Substitutions in a minibinder against a serine aminopeptidase S33 domain

An arginine sits in a loop of this target, directly ahead of a tryptophan, a tyrosine and a glutamate in a helix, so that charged and aromatic side chains lie next to one another. The target is a serine aminopeptidase S33 domain-containing protein from Betaproteobacteria.

Target sequence: MKTRDFHFFSGPGLRLAGRLYLPDAHNDLHAGAVFCHGFGGVKEGVPVGLCTRLAQAGYTMLSFDYRGFGASEGQRALLLPQDQIEDTVTALEYLATQVPGIDPARIGIYGTSFGGGIAAVAAAQSTRPRALVMTVPVTSGSHWLRSICRWYEFEMLRQRAVAAIAHKAATGEIEIGERLEIMVPDPRAMTRYAEHTPMAIETAFHVLNHEPIAHASALAIPVLMLGARDDSLVPYEQTTMFFERVTAPKRLEAFEVGNHWLFYDEGLPRAAELVTDWFAQNLG

The starting design was a 91-residue minibinder: KEKYLKFLMDEKTEELLKKMLKEMGEEGVKELKENAKKEKERKEKEKRFVFDVLGIVDYYLKLAPNSEIAEELYKYVRKKRIERIREEGKK

Predicted complex (target, then binder):
């Protein structure tokens, strides 16, 4: 297994930074998937573990930095869910048409946390993916933010986000804050967010209007969901509410013990096994 | 958990909390204590939040949204929460 950095173009010609995880030639299944990581992340973080394991199992994995983050072009620190969906659809097209050795009929998509909902909407819009995996996903932005914020926290955040949009409308300036001002983690799991991660405050407004769950019944491909019942950052209900609405073939694997990071840490080997099995069943 | 609570109860947090409690008065503090017990039980049942100073201030601001001292305390403690997250991540 080896990695190769590359770039592709999305939106109005923005250069996005990507990474391919390539299986060894003798193990190459000629199938692949796009990895959609979460809120404010970069391709050097969460994607590395799962993408490495899937490539060792014979799948070409594609991860990338969404516009405005990491090494990708775009407005710094501005997260617009619709733009991340467009970037993901574009990444699916790149994997299908530009990566040598890939069978374009054998492409999947994997999303985790905020990227879970992004992946779902991309899979409802694109005909490229033939299997979807969502891990601890945000599937309703409004329900998510209301559930992780205390009452006053939510009201302050909402008002500040609207004010940031009003300021931008008047001046053209985007108010840049920090990811933790929007996504306030459970104290028991704080160690994952040590780094300062700039993020436009108006992002909270866009998250409140981001509803991947509305697309669940439009999915026409098999859906695997991995949930953690004890997840205090993205409530388990985000998974079950979405799962209930999926009409395509579906499977839910719910883990009784573990937090939001279960599938990145001690549960990563099992997650990789489940995803590999799902792709084998549904991509060939 | 206790280490996290001690971090949030620095000298400035104690000063602002004392000012907020004085603003509330004896009867307000008594009502806060009674309602805080109920809120703690509810929050523990929901498994979302550790009931701490931030939770107390948040509850008071629901009742008195125009309290300047409570808002100052809230913003300060929230800033300390972010600092704690960064410190824990360096380990």
């Amino acid at each position: 297994m080896k990695t190769r950095d590359f770039h592709f173009f999305s939106g109005p010609g923005l250069r996005l930074a990507g990474r391919l995880y390539l299986p060894d030639a003798h193990n190459d299944l000629h199938a692949g998937a796009v990895f959609c990581h979460g809120f404010g992340g970069v391709k050097e973080g969460v994607p590395v573990g799962l993408c490495t394991r899937l490539a060792q199992a014979g799948y070409t994995m594609l991860s990338f930095d969404y516009r405005g983050f990491g090494a990708s072009e775009g407005q710094r620190a501005l997260l617009l869910p619709q733009d991340q969906i467009e970037d993901t659809v574009t990444a699916l097209e790149y994997l299908a048409t530009q990566v040598p050795g890939i069978d374009p009929a054998r492409i999947g998509i994997y999303g985790t946390s905020f990227g879970g909902g992004i992946a779902a909407v991309a899979a409802a819009q694109s005909t490229r993916p033939r299997a979807l995996v969502m891990t601890v996903p945000v599937t309703s932005g409004s329900h998510w933010l209301r559930s992780i914020c205390r009452w006053y926290e939510f009201e302050m955040l909402r008002q500040r986000a609207v004010a940031a949009i009003a300021h931008k409308a008047a001046t053209g300036e985007i108010e840049i804050g920090e990811r933790l001002e929007i996504m306030v983690p459970d104290p028991r799991a704080m160690t994952r967010y040590a780094e300062h991660t700039p993020m436009a405050i108006e992002t909270a407004f866009h998250v409140l209007n981001h509803e991947p769950i509305a697309h669940a019944s439009a999915l026409a491909i098999p859906v695997l969901m991995l949930g953690a019942r004890d997840d205090s950052l993205v409530p388990y209900e985000q998974t079950t509410m979405f799962f209930e609405r999926v009409t395509a073939p579906k499977r839910l694997e719910a883990f009784e013990v573990g937090n939001h990071w279960l599938f990145y840490d001690e549960g990563l080997p099992r997650a990789a096994e489940l995803v590999t099995d799902w792709f084998a069943q549904n991509l060939g | 958990k206790e280490k996290y609570l001690k971090f949030l109860m620095d000298e400035k947090t104690e000063e602002l909390l004392k000012k907020m409690l004085k603003e509330m008065g004896e009867e307000g503090v008594k009502e806060l204590k009674e309602n805080a017990k109920k809120e703690k039980e509810r929050k523990e049942k929901e498994k979302r939040f550790v009931f701490d100073v931030l939770g107390i201030v948040d509850y008071y601001l629901k009742l008195a949204p125009n309290s300047e001292i409570a808002e100052e305390l809230y913003k300060y403690v929230r800033k300390k929460r972010i600092e704690r997250i960064r410190e824990e991540g360096k380990k």

Every structure and outcome below was computed, so the verdicts describe how good an interface was predicted to be, and none was checked by experiment. Each trial was made on the working design, meaning the best variant up to that point, and was compared with it.

1. R81I, in helix 5 of the binder, was disfavored by the calculation. It exchanged a long, positively charged side chain for a shorter, branched hydrophobic one. Neither the starting design nor the variant could be placed reliably on the target, so there were no contacts to explain the difference. Arg81 stayed.

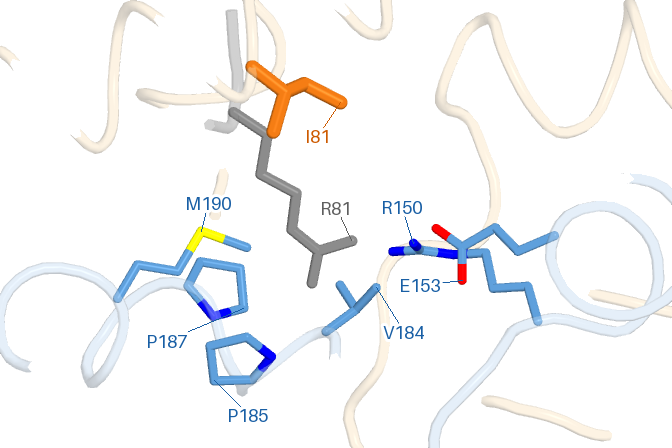
R81I, with the old side chain in gray, the new one in orange and target residues, including Arg150, Glu153 and Val184, in blue. The close-ups each come from a single predicted structure, whose polar contacts are dashed; some don't hold up in repeat predictions, and the text doesn't count them.

2. F49Q, in a binder loop, and Y74F, in helix 5, were made together, and the calculation favored the pair. The binder, previously without a dependable placement, now took up a defined position. Its Gln49 hydrogen-bonded to the backbone of target Ile148, which a phenylalanine side chain cannot do, and its Phe74 lay against target Tyr152 and Glu153. Either substitution could have helped, and this trial did not separate them. Both entered the working design.

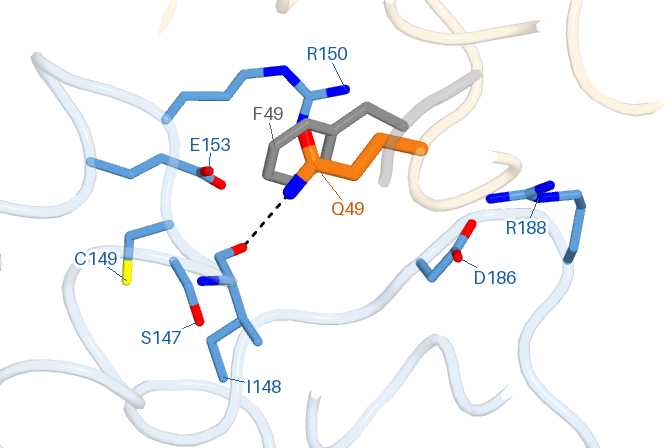
F49Q, shown with target residues including Ser147, Ile148, Asp186 and Arg188.

3. G55D, in helix 4, was strongly favored. The binder's glycine had only grazed target Arg150, whereas the aspartate formed a salt bridge with it. Nearby, binder Asp58 lost its packing against target Tyr152 and its hydrogen bond to the backbone of Glu153. Giving the arginine a negatively charged partner at this spot was apparently worth much more than those contacts, and Asp55 was carried forward.

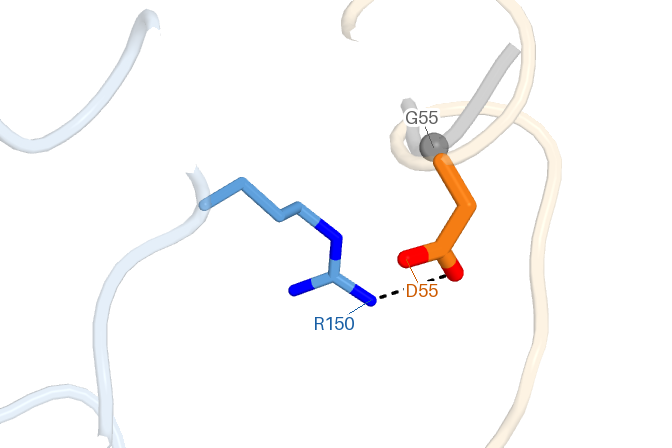
G55D beside target Arg150.

4. F7Y, in helix 1, made no real difference to the calculation. Neither ring held a lasting contact with the target, so the added hydroxyl had no evident partner there. Binder Gln49 picked up some packing against target Ile148 without shifting the result. The working design kept Phe7.

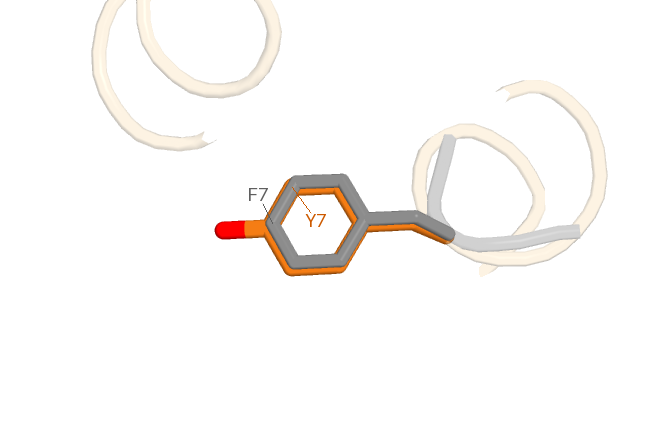
F7Y, with no target residue near enough to be drawn.

5. R86P, in helix 5, was heavily disfavored. Binder Arg86 had formed a salt bridge with target Glu178, and with proline in its place the complex could no longer be modelled with confidence. Proline carries no charge and lacks the backbone amide hydrogen that a helix uses, so the cause may have been the lost ion pair, a distorted helix or both. Arg86 was retained.

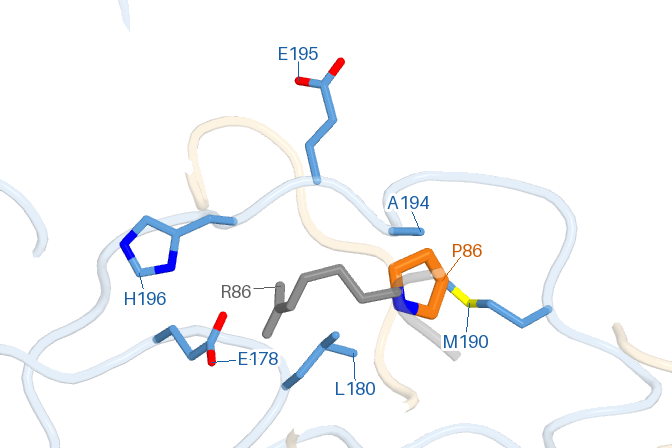
R86P, overlaid on the working design's pose, with target residues including Glu178, Leu180 and Ala194.

6. With K62I, in helix 4, the calculation disfavored the variant. Both lysine and isoleucine rested against target Trp151, and the differences lay elsewhere. Binder Asp58 regained its contacts with target Tyr152 and the Glu153 backbone, while binder Glu71 lost its hydrogen bond to Tyr152 and binder Lys75 came away from target Met156. The branched side chain may have altered how the two helices sat on the target. Lys62 stayed.

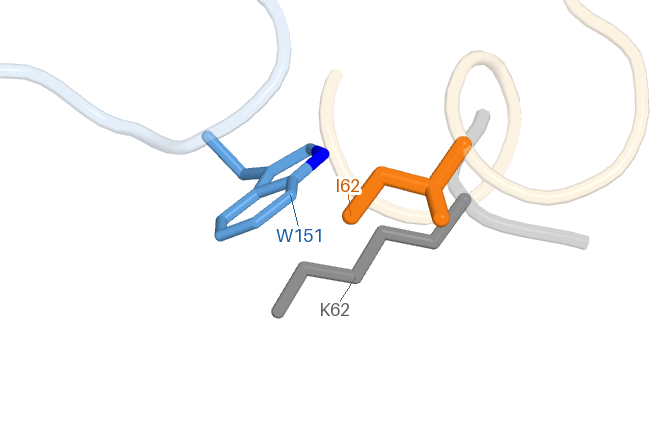
K62I next to target Trp151.

7. R48A, in the loop before helix 4, was neither favored nor disfavored. Binder Arg48 had made a salt bridge with target Glu237 and a hydrogen bond from its own backbone to target Arg188. Alanine only brushed target Asp186, Arg188 and Ser232, while neighboring binder Gln49 gained packing against Ser232. The salt bridge seemed to contribute little, as is common for ion pairs exposed to water. The substitution was not adopted.

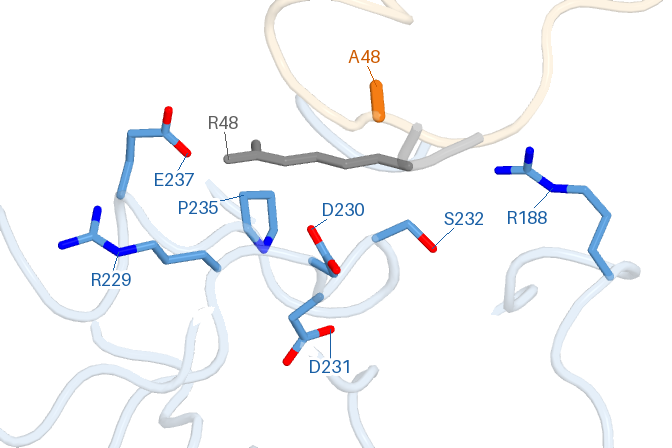
R48A among target residues including Arg188, Ser232 and Glu237.

8. L61E, in helix 4, came out disfavored. The glutamate still lay against target Tyr152, as the leucine had, and binder Val57 joined it there. Helix 5, however, lost the hydrogen bond from Glu71 to target Tyr152, along with the packing of Lys75 against target Met156 and of Arg78 against target Glu153. A carboxylate was probably a poorer neighbor than leucine for the aromatic ring, especially with the acidic Glu153 next along the target chain. Leu61 was kept.

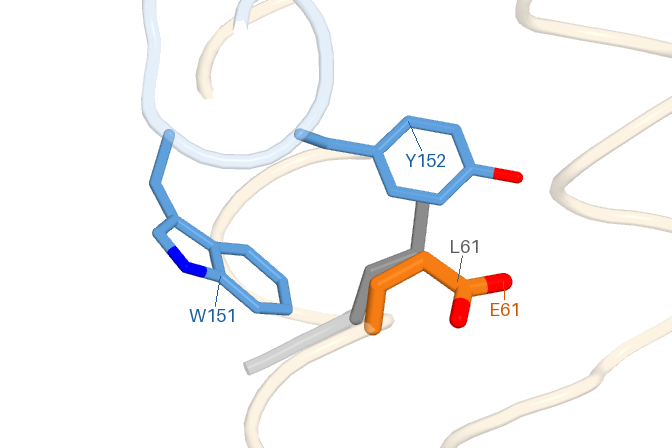
L61E with target Trp151 and Tyr152.

9. Q49F, which restored the starting residue in the binder loop, was disfavored by the calculation. In this comparison glutamine made light contact with target Ile148, Asp186, Arg188 and Ser232, and phenylalanine only with the last two. Binder Lys47 gained a backbone hydrogen bond to target Arg188 and binder Ile82 met target Glu181, but binder Arg81 and Ile85 lost their packing against target Val184 and Pro187, respectively. The reversal showed that Gln49 mattered in its own right, perhaps because an amide suits these largely polar surroundings, and it remained in place.

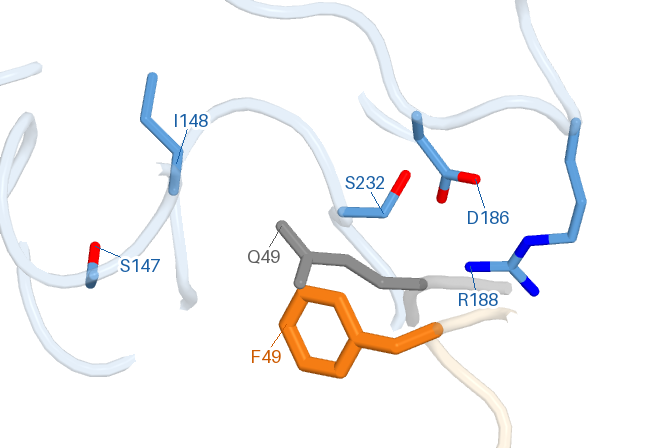
Q49F with target Ser147, Ile148, Asp186, Arg188 and Ser232.

10. D58V in helix 4 and F74L in helix 5, tried as a pair, were strongly disfavored. Binder Asp58 had packed against target Arg150 and Trp151 and hydrogen-bonded to the backbone of Trp151 and Tyr152. Valine packed against all three and made a hydrogen bond to Trp151 through its own backbone, but its side chain could not replace the carboxylate's bonds. Binder Leu74 kept the phenylalanine's contacts with target Tyr152 and Met156 and lost those with Arg150 and Glu153. Both losses were plausible causes, and neither substitution was kept.

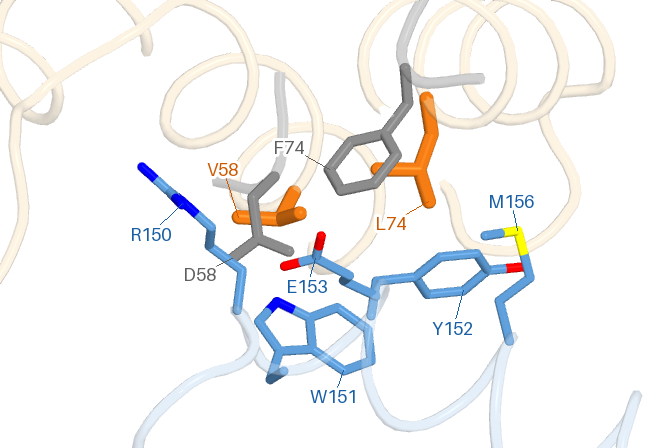
D58V and F74L with target Arg150, Trp151, Tyr152, Glu153 and Met156.

11. For R84F, in helix 5, the calculation favored the variant. Neither arginine nor phenylalanine touched the target consistently, so the contacts did not explain the gain. An effect within the binder, such as less crowding of positive charge along an arginine-rich helix, was possible but unproven. Phe84 became part of the working design.

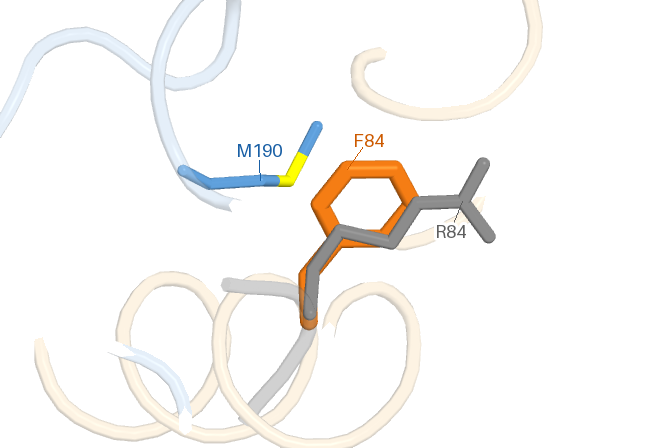
R84F, shown with target Met190.

12. E88L, near the end of helix 5, left the calculated standing about where it was. The glutamate had skimmed target Met190, and the leucine skimmed both Met190 and Pro187. A hydrophobic side chain is a reasonable match for those residues, but this position was probably too peripheral to bury it usefully. Glu88 stayed.

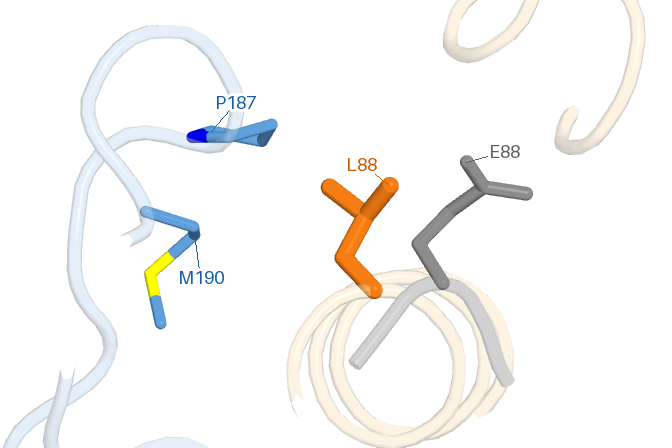
E88L with target Pro187 and Met190.

13. I82V and E88Y, both in helix 5, were together disfavored. Binder Val82 still packed against target Leu180, though with one carbon fewer than isoleucine, and Tyr88 lost even the glutamate's faint contact with target Met190. Binder Asp58 gained packing against target Tyr152. Thinner coverage of Leu180 could account for the result, but the tyrosine could not be ruled out. Both substitutions were dropped.

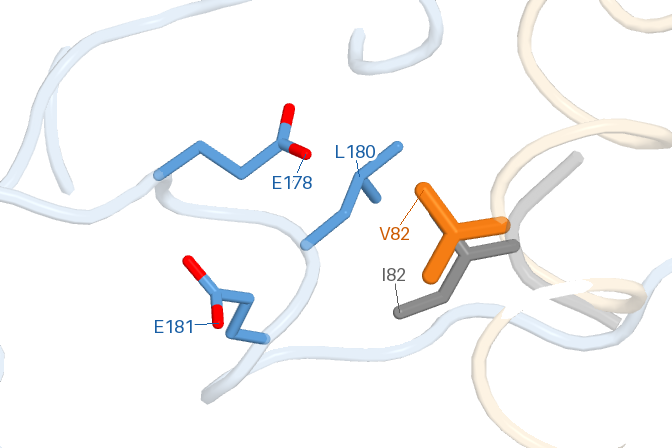
I82V with target Glu178, Leu180 and Glu181.

14. V50L, in the binder loop, drew no preference from the calculation. Either residue hydrogen-bonded through its backbone to target Arg150 and leaned against target Arg188. Binder Asp58 added contacts with target Tyr152 and the Glu153 backbone, and binder Phe74 with target Met156, to no net benefit. A position that works partly through its main chain might well tolerate so conservative a change. Val50 was retained.

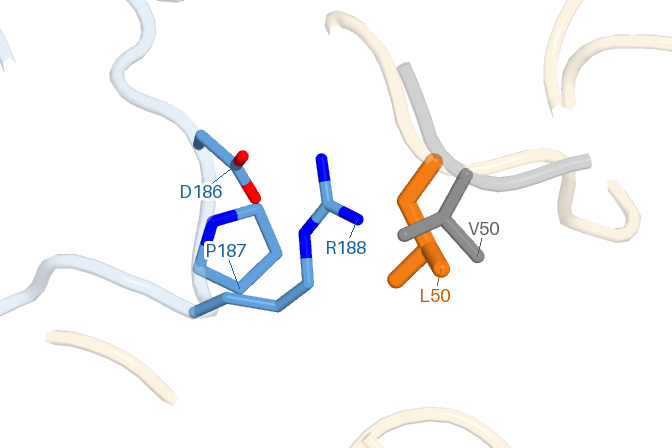
V50L with target Asp186, Pro187 and Arg188.

15. F74I, made alone in helix 5, was disfavored. The binder's phenylalanine had lain against target Tyr152 and Glu153, whereas isoleucine touched Tyr152 and Met156. Binder Gln49 also switched its hydrogen bond from the backbone of target Ile148 to that of Ser147, and binder Arg78 lost contact with Met156. Like leucine earlier, isoleucine did not pack against Glu153, which suggested that a broad, flat ring spans this surface better than an aliphatic side chain. Phe74 stayed.

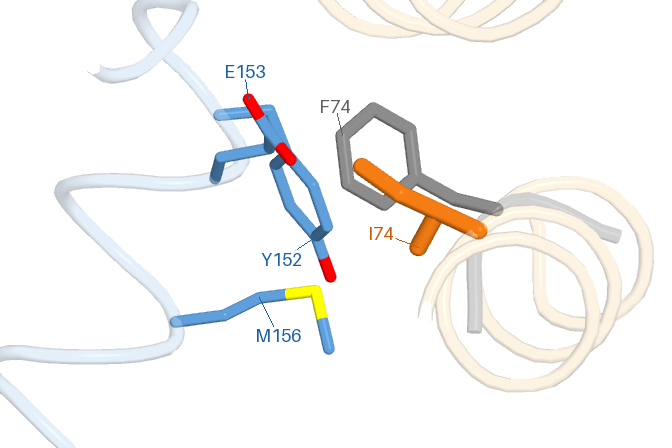
F74I with target Tyr152, Glu153 and Met156.

16. R48A, now made on the working design carrying Phe84, was again neutral in the calculation. The salt bridge to target Glu237 disappeared, but this time alanine preserved the backbone hydrogen bond to target Arg188. Binder Gln49 lost its bond to the backbone of target Ile148 and gained packing against Asp186, and binder Arg78 came near the like-charged target Arg160. The repeat supported the view that the Arg48 side chain was dispensable, although the working design kept it.

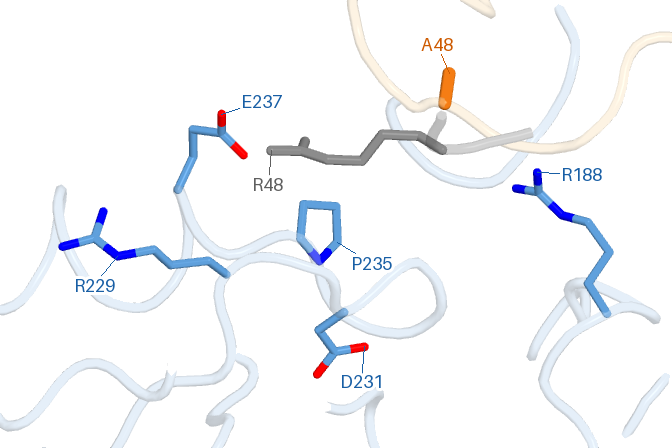
R48A with target residues including Arg188, Asp231 and Glu237.

17. E71K, a charge reversal in helix 5, was favored by the calculation. Binder Glu71 had hydrogen-bonded to target Tyr152, and the lysine made only glancing contact with that residue, so the direct contacts did not account for the improvement. A positive charge may have been better suited to the neighborhood of target Glu153, though no salt bridge from Lys71 appeared. The result also cautioned against blaming trials 6 and 8 on the loss of that hydrogen bond alone. Lys71 was carried forward.

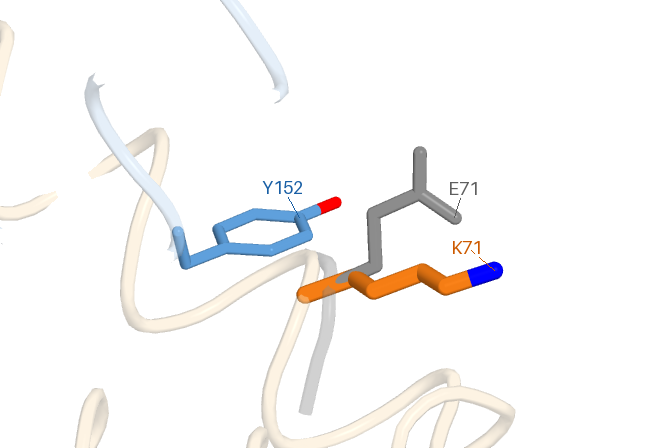
E71K beside target Tyr152.

The best design overall was the one from trial 17, which carried F49Q, G55D, E71K, Y74F and R84F. The calculation strongly favored it over the starting design, and its interface was predicted with confidence.

Final sequence: KEKYLKFLMDEKTEELLKKMLKEMGEEGVKELKENAKKEKERKEKEKRQVFDVLDIVDYYLKLAPNSEIAKELFKYVRKKRIEFIREEGKK

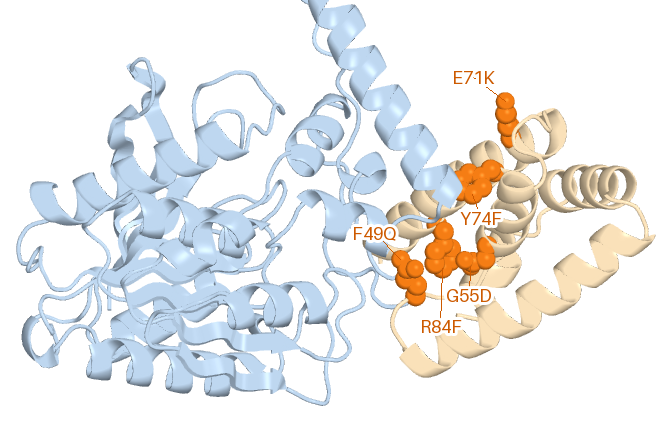
The whole final complex, with the target in pale blue, the binder in pale orange and the side chains that differ from the start as orange spheres.

What the predictions favored most clearly was an acidic partner for target Arg150. Binder Asp55 supplied one and gave the only large gain from a single substitution. In the final model binder Asp52 also paired with that arginine, and the backbone of Val50 hydrogen-bonded to it. In the same binder loop, glutamine was preferred to phenylalanine at position 49, where it could reach the backbone of target Ile148.

Around target Trp151 and Tyr152, the favored binder had a hydrophobic leucine at 61, a long, unbranched lysine at 62 and an aromatic phenylalanine at 74. An aspartate at 58 bonded to the target backbone there, although its worth was never tested alone. Binder helix 5 extended the modelled interface: Arg78 and Arg81 paired with target Glu153, Arg86 paired with target Glu178, and Ile82 and Ile85 covered the patch around target Leu180. Binder Lys71 and Phe84 were also preferred, for reasons the contacts left open, while the substitutions tried singly at 7, 48, 50 and 88 mattered little.

The predictions argued against proline at binder position 86, a negative charge at 61, phenylalanine at 49, and isoleucine at 62, 74 or 81. They also disfavored two pairs, D58V with F74L and I82V with E88Y. Overall, they favored a binder that met the target's arginine with carboxylates, its aromatic rings with nonpolar surface, and its Glu153 and Glu178 with arginines on an unbroken helix.